We began with a nanobody of 124 residues, modelled against a BON domain-containing protein from Actinomycetes, possibly just one domain of it. Every structure and outcome here came from computation, and nothing was measured.

The target sequence was: MTGYLIRVGGHLDDHWSARLDGFAITRQADGTSTLCGPVRDQAELHGVLAGLRDIGATLVELRRLDTDP

The starting nanobody was: QVQLVESGGGLVQPGGSLRLSCVASGFSSSGIPLPLMGWFRQAPGKEREGLSLITMARRAGTSYSDSVKGRFTISRDNAKNTVYLQMNSLKPEDTAVYYCVAYGLLGPDEYRYWGQGTQVTVSS

A model of the two together, with the target as the first chain:
């Protein structure tokens, strides 16, 4: 179980948020959107990425959140 | 300055329950939103293990590690900037220091905050 940060180009509108349920979505001042949420395994991660692809979002950045103290 | 303070740890017998709390403070003065919080633990000589995460957005998403699913429940109170971990059916293997974590995001920057930890000891 790990947290991920996903940044996409553009601002996601509200009607796409249901496909990304469980993620916090923040529109950024630079025109990107940041998604942050828990991901249980690689299959769930790829499901989220496929959802972003399906809505035409340009993937800018994908990071696994650091767990070191 | 953002601070996380855990409480609720202690000594409990196998099969018992504990409820941990983590209060986040100082984040409004820092201007950094905290979209994701959760709990990790570390037993002596072992790697830090993620237990549960919860989103702090309007709709809460949650996840659990397989080691605690069904026994532990994460919850939150956004008005108090607090997350909780209800731990039931505790086992000696759950003995560890339990850490609250919060992830802050501001523009391209990512911030990670840990509490000081609270000891949970499960022993007969």
């Amino acid at each position: 179980m790990t947290g991920y940060l996903i940044r996409v180009g553009g601002h996601l509108d509200d009607h796409w948020s249901a496909r990304l349920d469980g993620f916090a979505i923040t529109r950024q001042a630079d025109g990107t959107s940041t998604l942050c949420g828990p991901v249980r395994d690689q299959a769930e991660l790829h499901g989220v990425l496929a959802g972003l692809r399906d809505i035409g979002a340009t993937l800018v950045e994908l990071r696994r959140l650091d767990t070191d103290p | 300055q953002v601070q996380l303070v855990e409480s609720g740890g202690g000594l409990v017998q196998p099969g018992g329950s504990l409820r941990l709390s983590c209060v986040a403070s100082g984040f409004s003065s820092s201007g950094i939103p905290l979209p994701l919080m959760g709990w990790f633990r570390q037993a002596p000589g072992k790697e830090r293990e993620g237990l549960s995460l919860i989103t702090m957005a309007r709709r809460a998403g949650t996840s659990y590690s397989d080691s605690v699913k069904g026994r532990f429940t994460i919850s939150r109170d956004n008005a108090k900037n607090t997350v909780y971990l209800q731990m039931n059916s505790l086992k000696p293997e759950d003995t560890a220091v339990y850490y609250c974590v919060a992830y802050g995001l501001l523009g391209p920057d990512e911030y990670r905050y840990w509490g000081q930890g609270t000891q949970v000891t499960v022993s007969s």

Numbering ran sequentially along each chain, without an antibody scheme. The binder's P35 and L36, in CDR1, and L105, in CDR3, gathered around C36 on a target strand. CDR2 lay against the target's M1, A24 and P38. In CDR3, E110 and R112 formed salt bridges with the target's R63 and D66, respectively, while framework residues F40, R48 and W114 cradled the target's C-terminal tail. This design was our first lead.

## Candidate 1: Y103F

For binding to the target, Y103F was predicted to be harmful. This CDR3 tyrosine had rested against the target's L65 and hydrogen-bonded to the backbone of its D66. With phenylalanine, the complex could not be placed reliably. Since only the hydroxyl was removed, that bond probably mattered, and the tyrosine stayed.

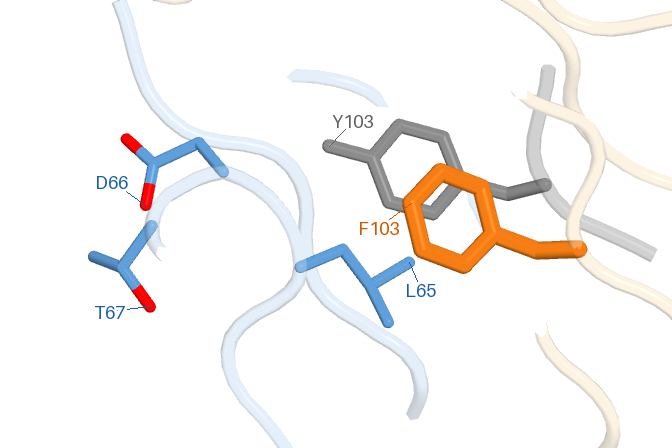
Y103F is shown near the target's L65, D66 and T67, with the old side chain gray, the new one orange and target residues blue. Each close-up shows one of several predicted models, with close polar atoms joined by dashes; the text counts only contacts that most of the models share.

## Candidate 2: L53V

In the L53V variant, predicted recognition of the target was poorer. The CDR2 leucine had touched the target's M1 and P38, and the variant gave no trustworthy arrangement. Valine may have been too short to span the two, and it was not kept.

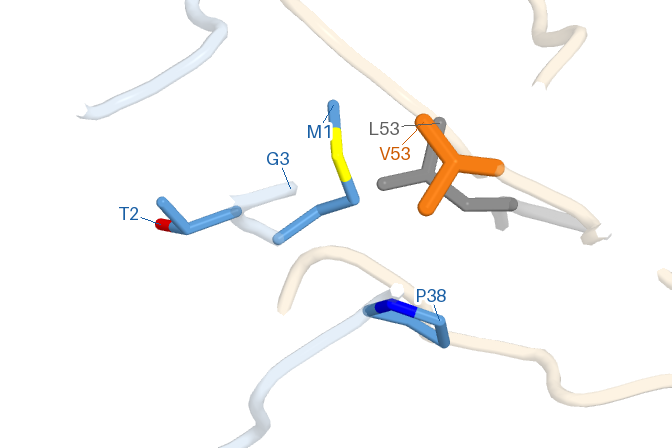
L53V is shown beside the target's M1, T2, G3 and P38.

## Candidate 3: L36Q/T62I

Modelled binding with L36Q/T62I worsened sharply, and both edits were dropped. The binder's L36 had covered the target's C36 and G37, whereas T62, in CDR2, only grazed the target's P38. No dependable pose emerged. A polar amide may have suited that nonpolar patch badly, but neither edit was tried alone.

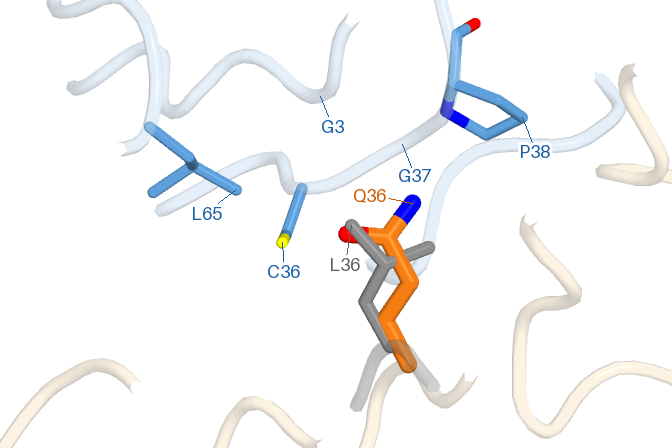
L36Q is laid onto the earlier design's pose, near the target's C36, G37, P38 and L65.

## Candidate 4: T55S

For computed binding, T55S was essentially inconsequential. The CDR2 threonine had lightly brushed the target around G22 and P38. Serine settled against both and hydrogen-bonded to the G22 backbone. Meanwhile, the target's P38 gained the binder's L36 as a neighbour but lost L53 and S63. Gains and losses perhaps cancelled, and the starting design remained the current lead.

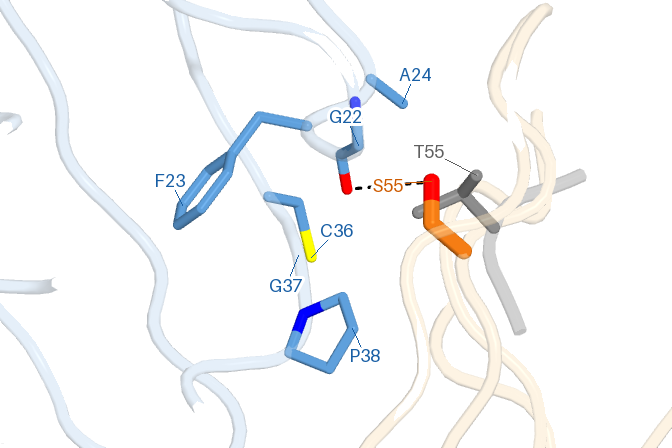
T55S is shown with the target's G22 to A24 and C36 to P38.

## Candidate 5: L53R/P108Y

In the L53R/P108Y variant, recognition was predicted to be far poorer. Arginine put a charge where leucine had met the target's M1 and P38, and tyrosine replaced a CDR3 proline that skimmed the target's R7 and R63. The pose became uncertain, and the pair was discarded. Losing the leucine was a plausible cause, given L53V, although the tyrosine could have contributed.

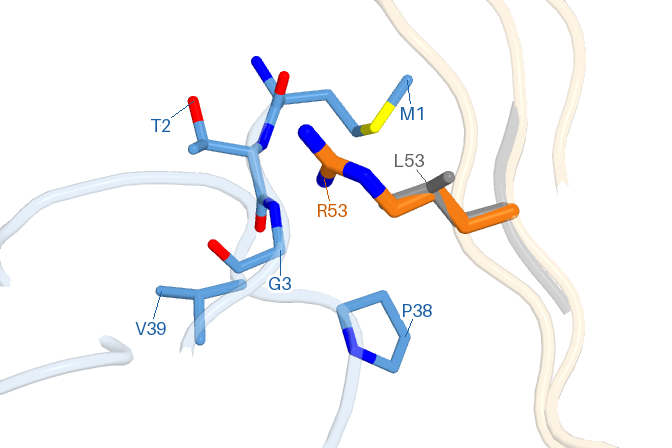
L53R is laid onto the earlier design's pose, near the target's M1, T2, P38 and V39.

## Candidate 6: P108L

Predicted binding with P108L held about level. Leucine leaned on the target's R7, which proline had hardly reached. Elsewhere, the binder's S63 picked up the target's M1, and L105 traded the target's C36 for T34. The position seemed to tolerate leucine without profiting from it, so proline stayed.

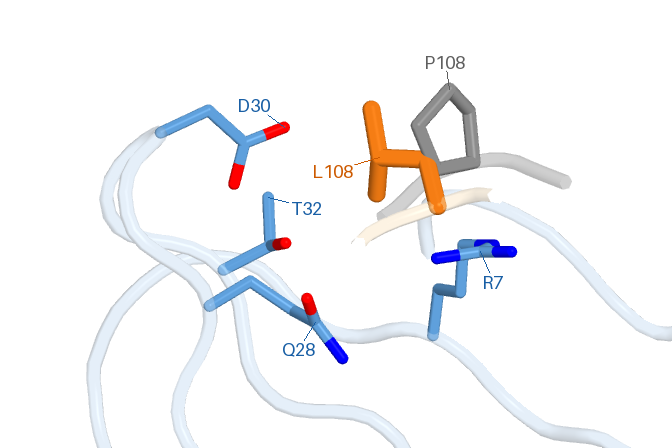
P108L is shown near the target's R7, Q28, D30 and T32.

## Candidate 7: G107N

For binding, G107N was harmful in the prediction. This CDR3 glycine had used its backbone to hydrogen-bond with the target's R7 and Q28, and asparagine left no convincing placement. Glycine permits tight approaches and unusual backbone angles, either of which the loop may have needed. The current lead was unchanged.

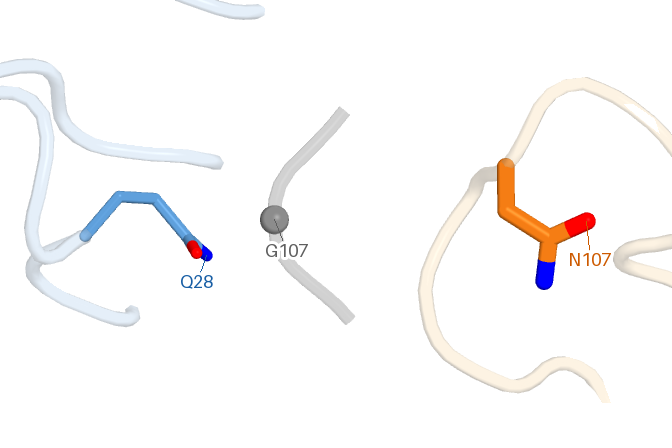
G107N is laid onto the earlier design's pose, beside the target's Q28.

## Candidate 8: L36V

In the L36V variant, modelled recognition was better. Leucine had contacted the target's C36 and G37, while valine contacted C36 and L65. The binder's F40 also reached the target's M1, and S63 bonded to the backbone of the target's T2. The binder's K69 no longer sat near the target's similarly charged R40.

A more compact nonpolar side chain apparently let the surfaces settle differently, at the cost of some packing by the binder's S63 and E110. This variant became the current lead.

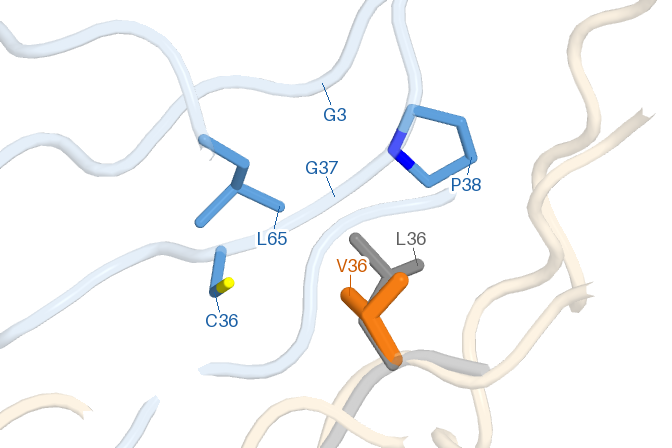
L36V is shown among the target's G3, C36, G37, P38 and L65.

## Candidate 9: R59H

Computed binding with R59H improved. The CDR2 arginine had formed a salt bridge with D21, in a target helix. Histidine stayed against D21 without that bridge, and the binder's framework E47 gained contact with the target's P69. These contacts did not clearly explain the improvement. R59H was carried forward with L36V.

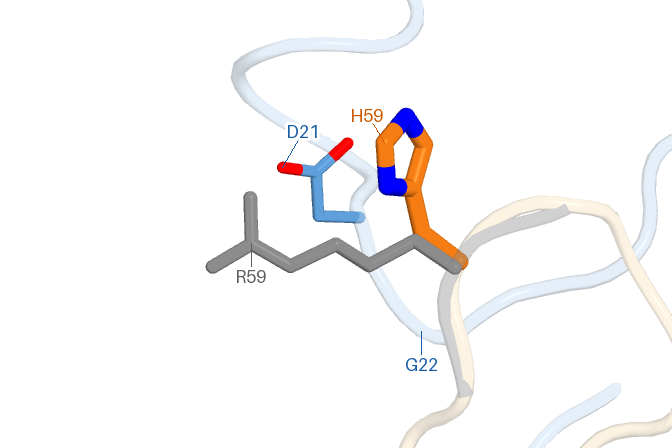
R59H is shown beside the target's D21 and G22.

## Candidate 10: T55S

For binding in this new background, T55S was predicted to be beneficial. By now, threonine already bonded to the backbone of the target's G22 and lay against G22, F23 and A24. Serine kept the bond but packed against the target's P38 instead. New hydrogen bonds linked the binder's S63 to the target's V39 backbone, and the binder's P108 backbone to the target's R63.

Removing a methyl group may have eased the fit. An edit that had made little difference earlier thus joined the current lead, suggesting that its value depended on the surrounding residues.

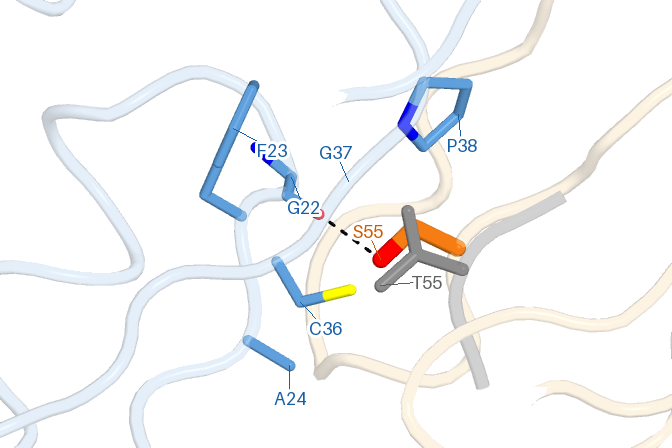
T55S is shown near the target's G22, F23, A24 and P38.

## Candidate 11: E110L

In the E110L variant, predicted recognition was better. The CDR3 glutamate had paired with the target's R63, touched its L65 and bonded to its D66 backbone. Leucine gave up the polar interactions and nestled against the target's L5, C36 and L65. The binder's G107 gained a backbone bond to the target's Q28, while Y103 came away from L65.

Covering this hydrophobic patch was probably worth more than the salt bridge, since charged groups pay a price for leaving water. The edit was kept.

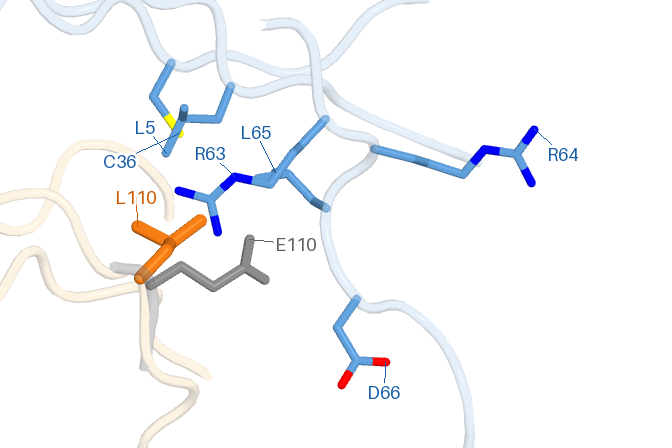
E110L is shown with the target's L5, C36, R63, L65 and D66.

## Candidate 12: P35L

Modelled binding with P35L worsened. Leucine retained proline's contact with the target's C36 and added A24, but the binder's L53 lost the target's T2 and P38, and S63 lost M1. Extra bulk, or the loss of proline's rigidity in CDR1, may have unsettled the wider interface. Proline was retained.

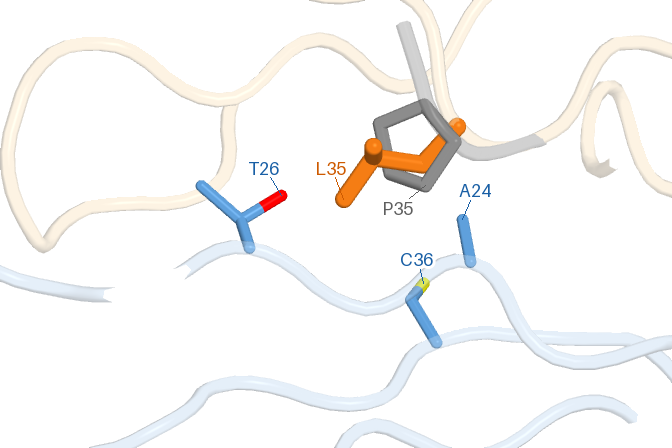
P35L is shown near the target's A24, T26 and C36.

## Candidate 13: L105Y

For computed binding, L105Y was harmful. In the current lead, this leucine sat on the target's T26 and T34. Tyrosine kept both, reached the target's L5 and hydrogen-bonded to T34. However, the binder's G107 lost its bond to the target's Q28, and Y103 no longer pressed against D66. The larger ring may have displaced the rest of CDR3, and it was not adopted.

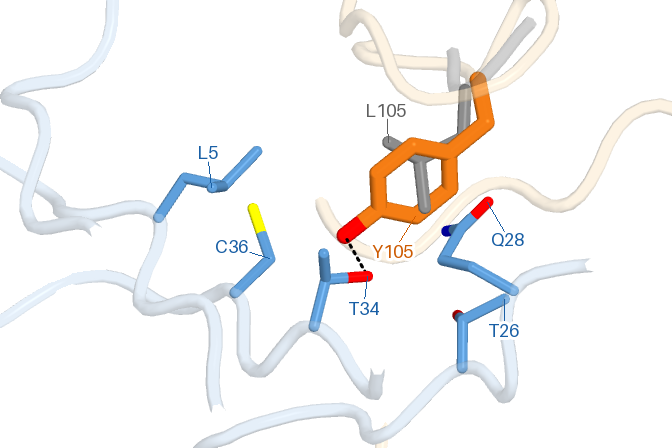
L105Y is shown among the target's L5, T26, Q28, T34 and C36.

## Candidate 14: S55V

In the S55V variant, recognition was predicted to be far poorer. Valine moved from the target's P38 to F23 and A24, and it had no hydroxyl to bond with the G22 backbone. The binder's F40 and L53 both lost the target's M1. Similarly shaped threonine had been able to make the G22 bond, so the missing hydroxyl seemed the main problem, perhaps compounded by branching. Serine stayed.

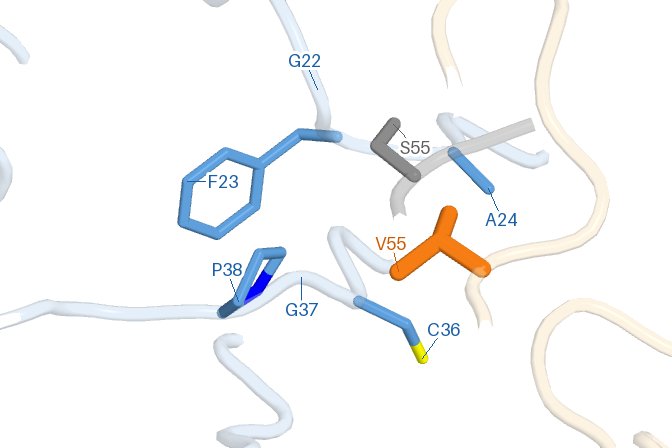
S55V is shown with the target's G22, F23, A24 and P38.

## Candidate 15: M56F/A57G

Predicted binding with M56F/A57G improved. In CDR2, M56 had made no lasting contact, and A57 had rested on the target's A24. Both replacements only brushed the target. The notable change was next door, where the binder's R58 engaged the target's D21 through packing, a salt bridge and a hydrogen bond between backbones.

The loop may have reshaped to present that arginine, outweighing losses elsewhere, such as the bond from the binder's S63 to the target's V39. Neither edit could be credited alone, and both entered the current lead.

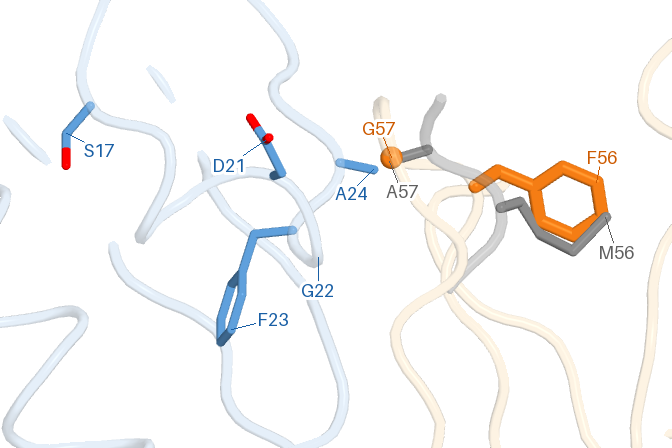
M56F/A57G is shown near the target's S17 and D21 to A24.

## Candidate 16: P35R

For modelled binding, P35R was very harmful. Arginine kept the contact with the target's C36, added A24 and hydrogen-bonded to T26. Yet the binder's F40, E47 and L53 parted from the target's M1, P69 and P38, respectively. As with leucine here, a larger residue seemed to buy local contacts at the expense of the overall fit. The edit was set aside.

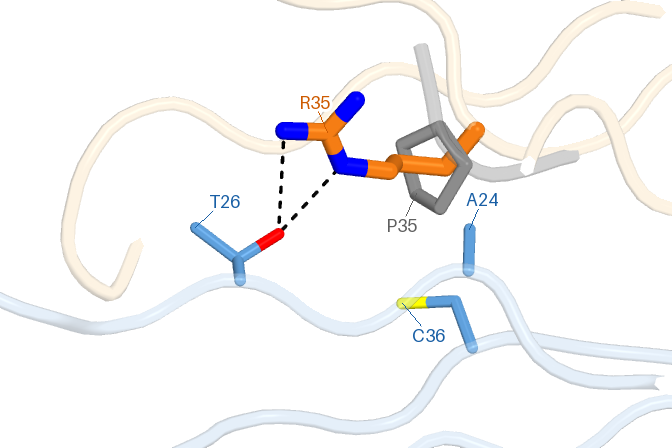
P35R is shown beside the target's A24, T26 and C36.

## Candidate 17: P35R/G57A

In the P35R/G57A variant, computed recognition was far poorer than in the current lead. Arginine again reached the target's A24 and T26, and the restored alanine pressed on the target's F23 and A24, which glycine had only skimmed. The binder's F40, E47 and L53 lost the target's T67, P69 and P38, respectively. Given its effect alone, P35R probably sufficed to explain the decline. Neither edit was kept.

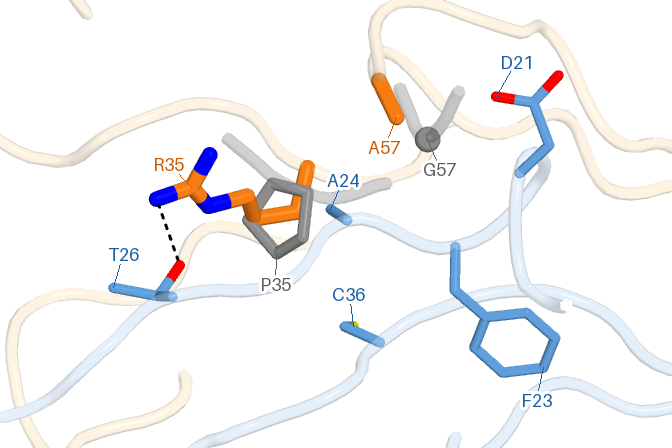
P35R/G57A is shown with the target's D21, F23, A24, T26 and C36.

## The resulting design

The best design was candidate 15, carrying L36V/T55S/M56F/A57G/R59H/E110L. Its interface was confidently modelled, and its predicted binding was far better than that of the starting nanobody.

Its sequence was: QVQLVESGGGLVQPGGSLRLSCVASGFSSSGIPLPVMGWFRQAPGKEREGLSLISFGRHAGTSYSDSVKGRFTISRDNAKNTVYLQMNSLKPEDTAVYYCVAYGLLGPDLYRYWGQGTQVTVSS

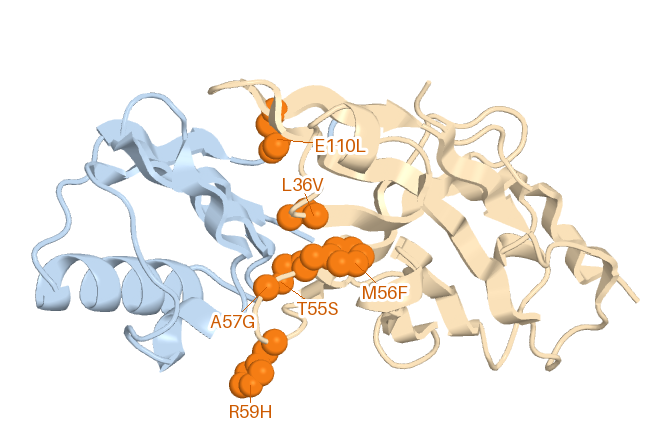
The whole final complex is shown with the target pale blue, the binder pale orange and the side chains that differ from the start as orange spheres.

## What this target wanted

The predictions favored modestly sized nonpolar side chains over the target's strands. The binder's P35, V36 and L110 together covered the patch formed by the target's L5, C36 and L65. Alongside them, L105 lay on the target's T26 and T34, and L53 spanned its M1 and P38.

Around that core, they favored polar anchors, often involving a backbone. These ran from the binder's small S55 hydroxyl to the target's G22, from the Y103 hydroxyl to D66, and from G107 to Q28. The binder's R58 and H59, following the F56/G57 pair, met the target's acidic D21. Its R112 paired with the target's D66, while F40, E47 and R48 supported the target's tail.

The predictions argued against enlarging binder positions 35, 105 or 107, shortening L53, or removing the hydroxyl at 55 or 103. Polar or charged residues at 36 and 53 also looked unfavorable, though these were only tried alongside other edits. Above all, they disfavored bulkier side chains that gained contacts of their own while loosening the rest of the interface.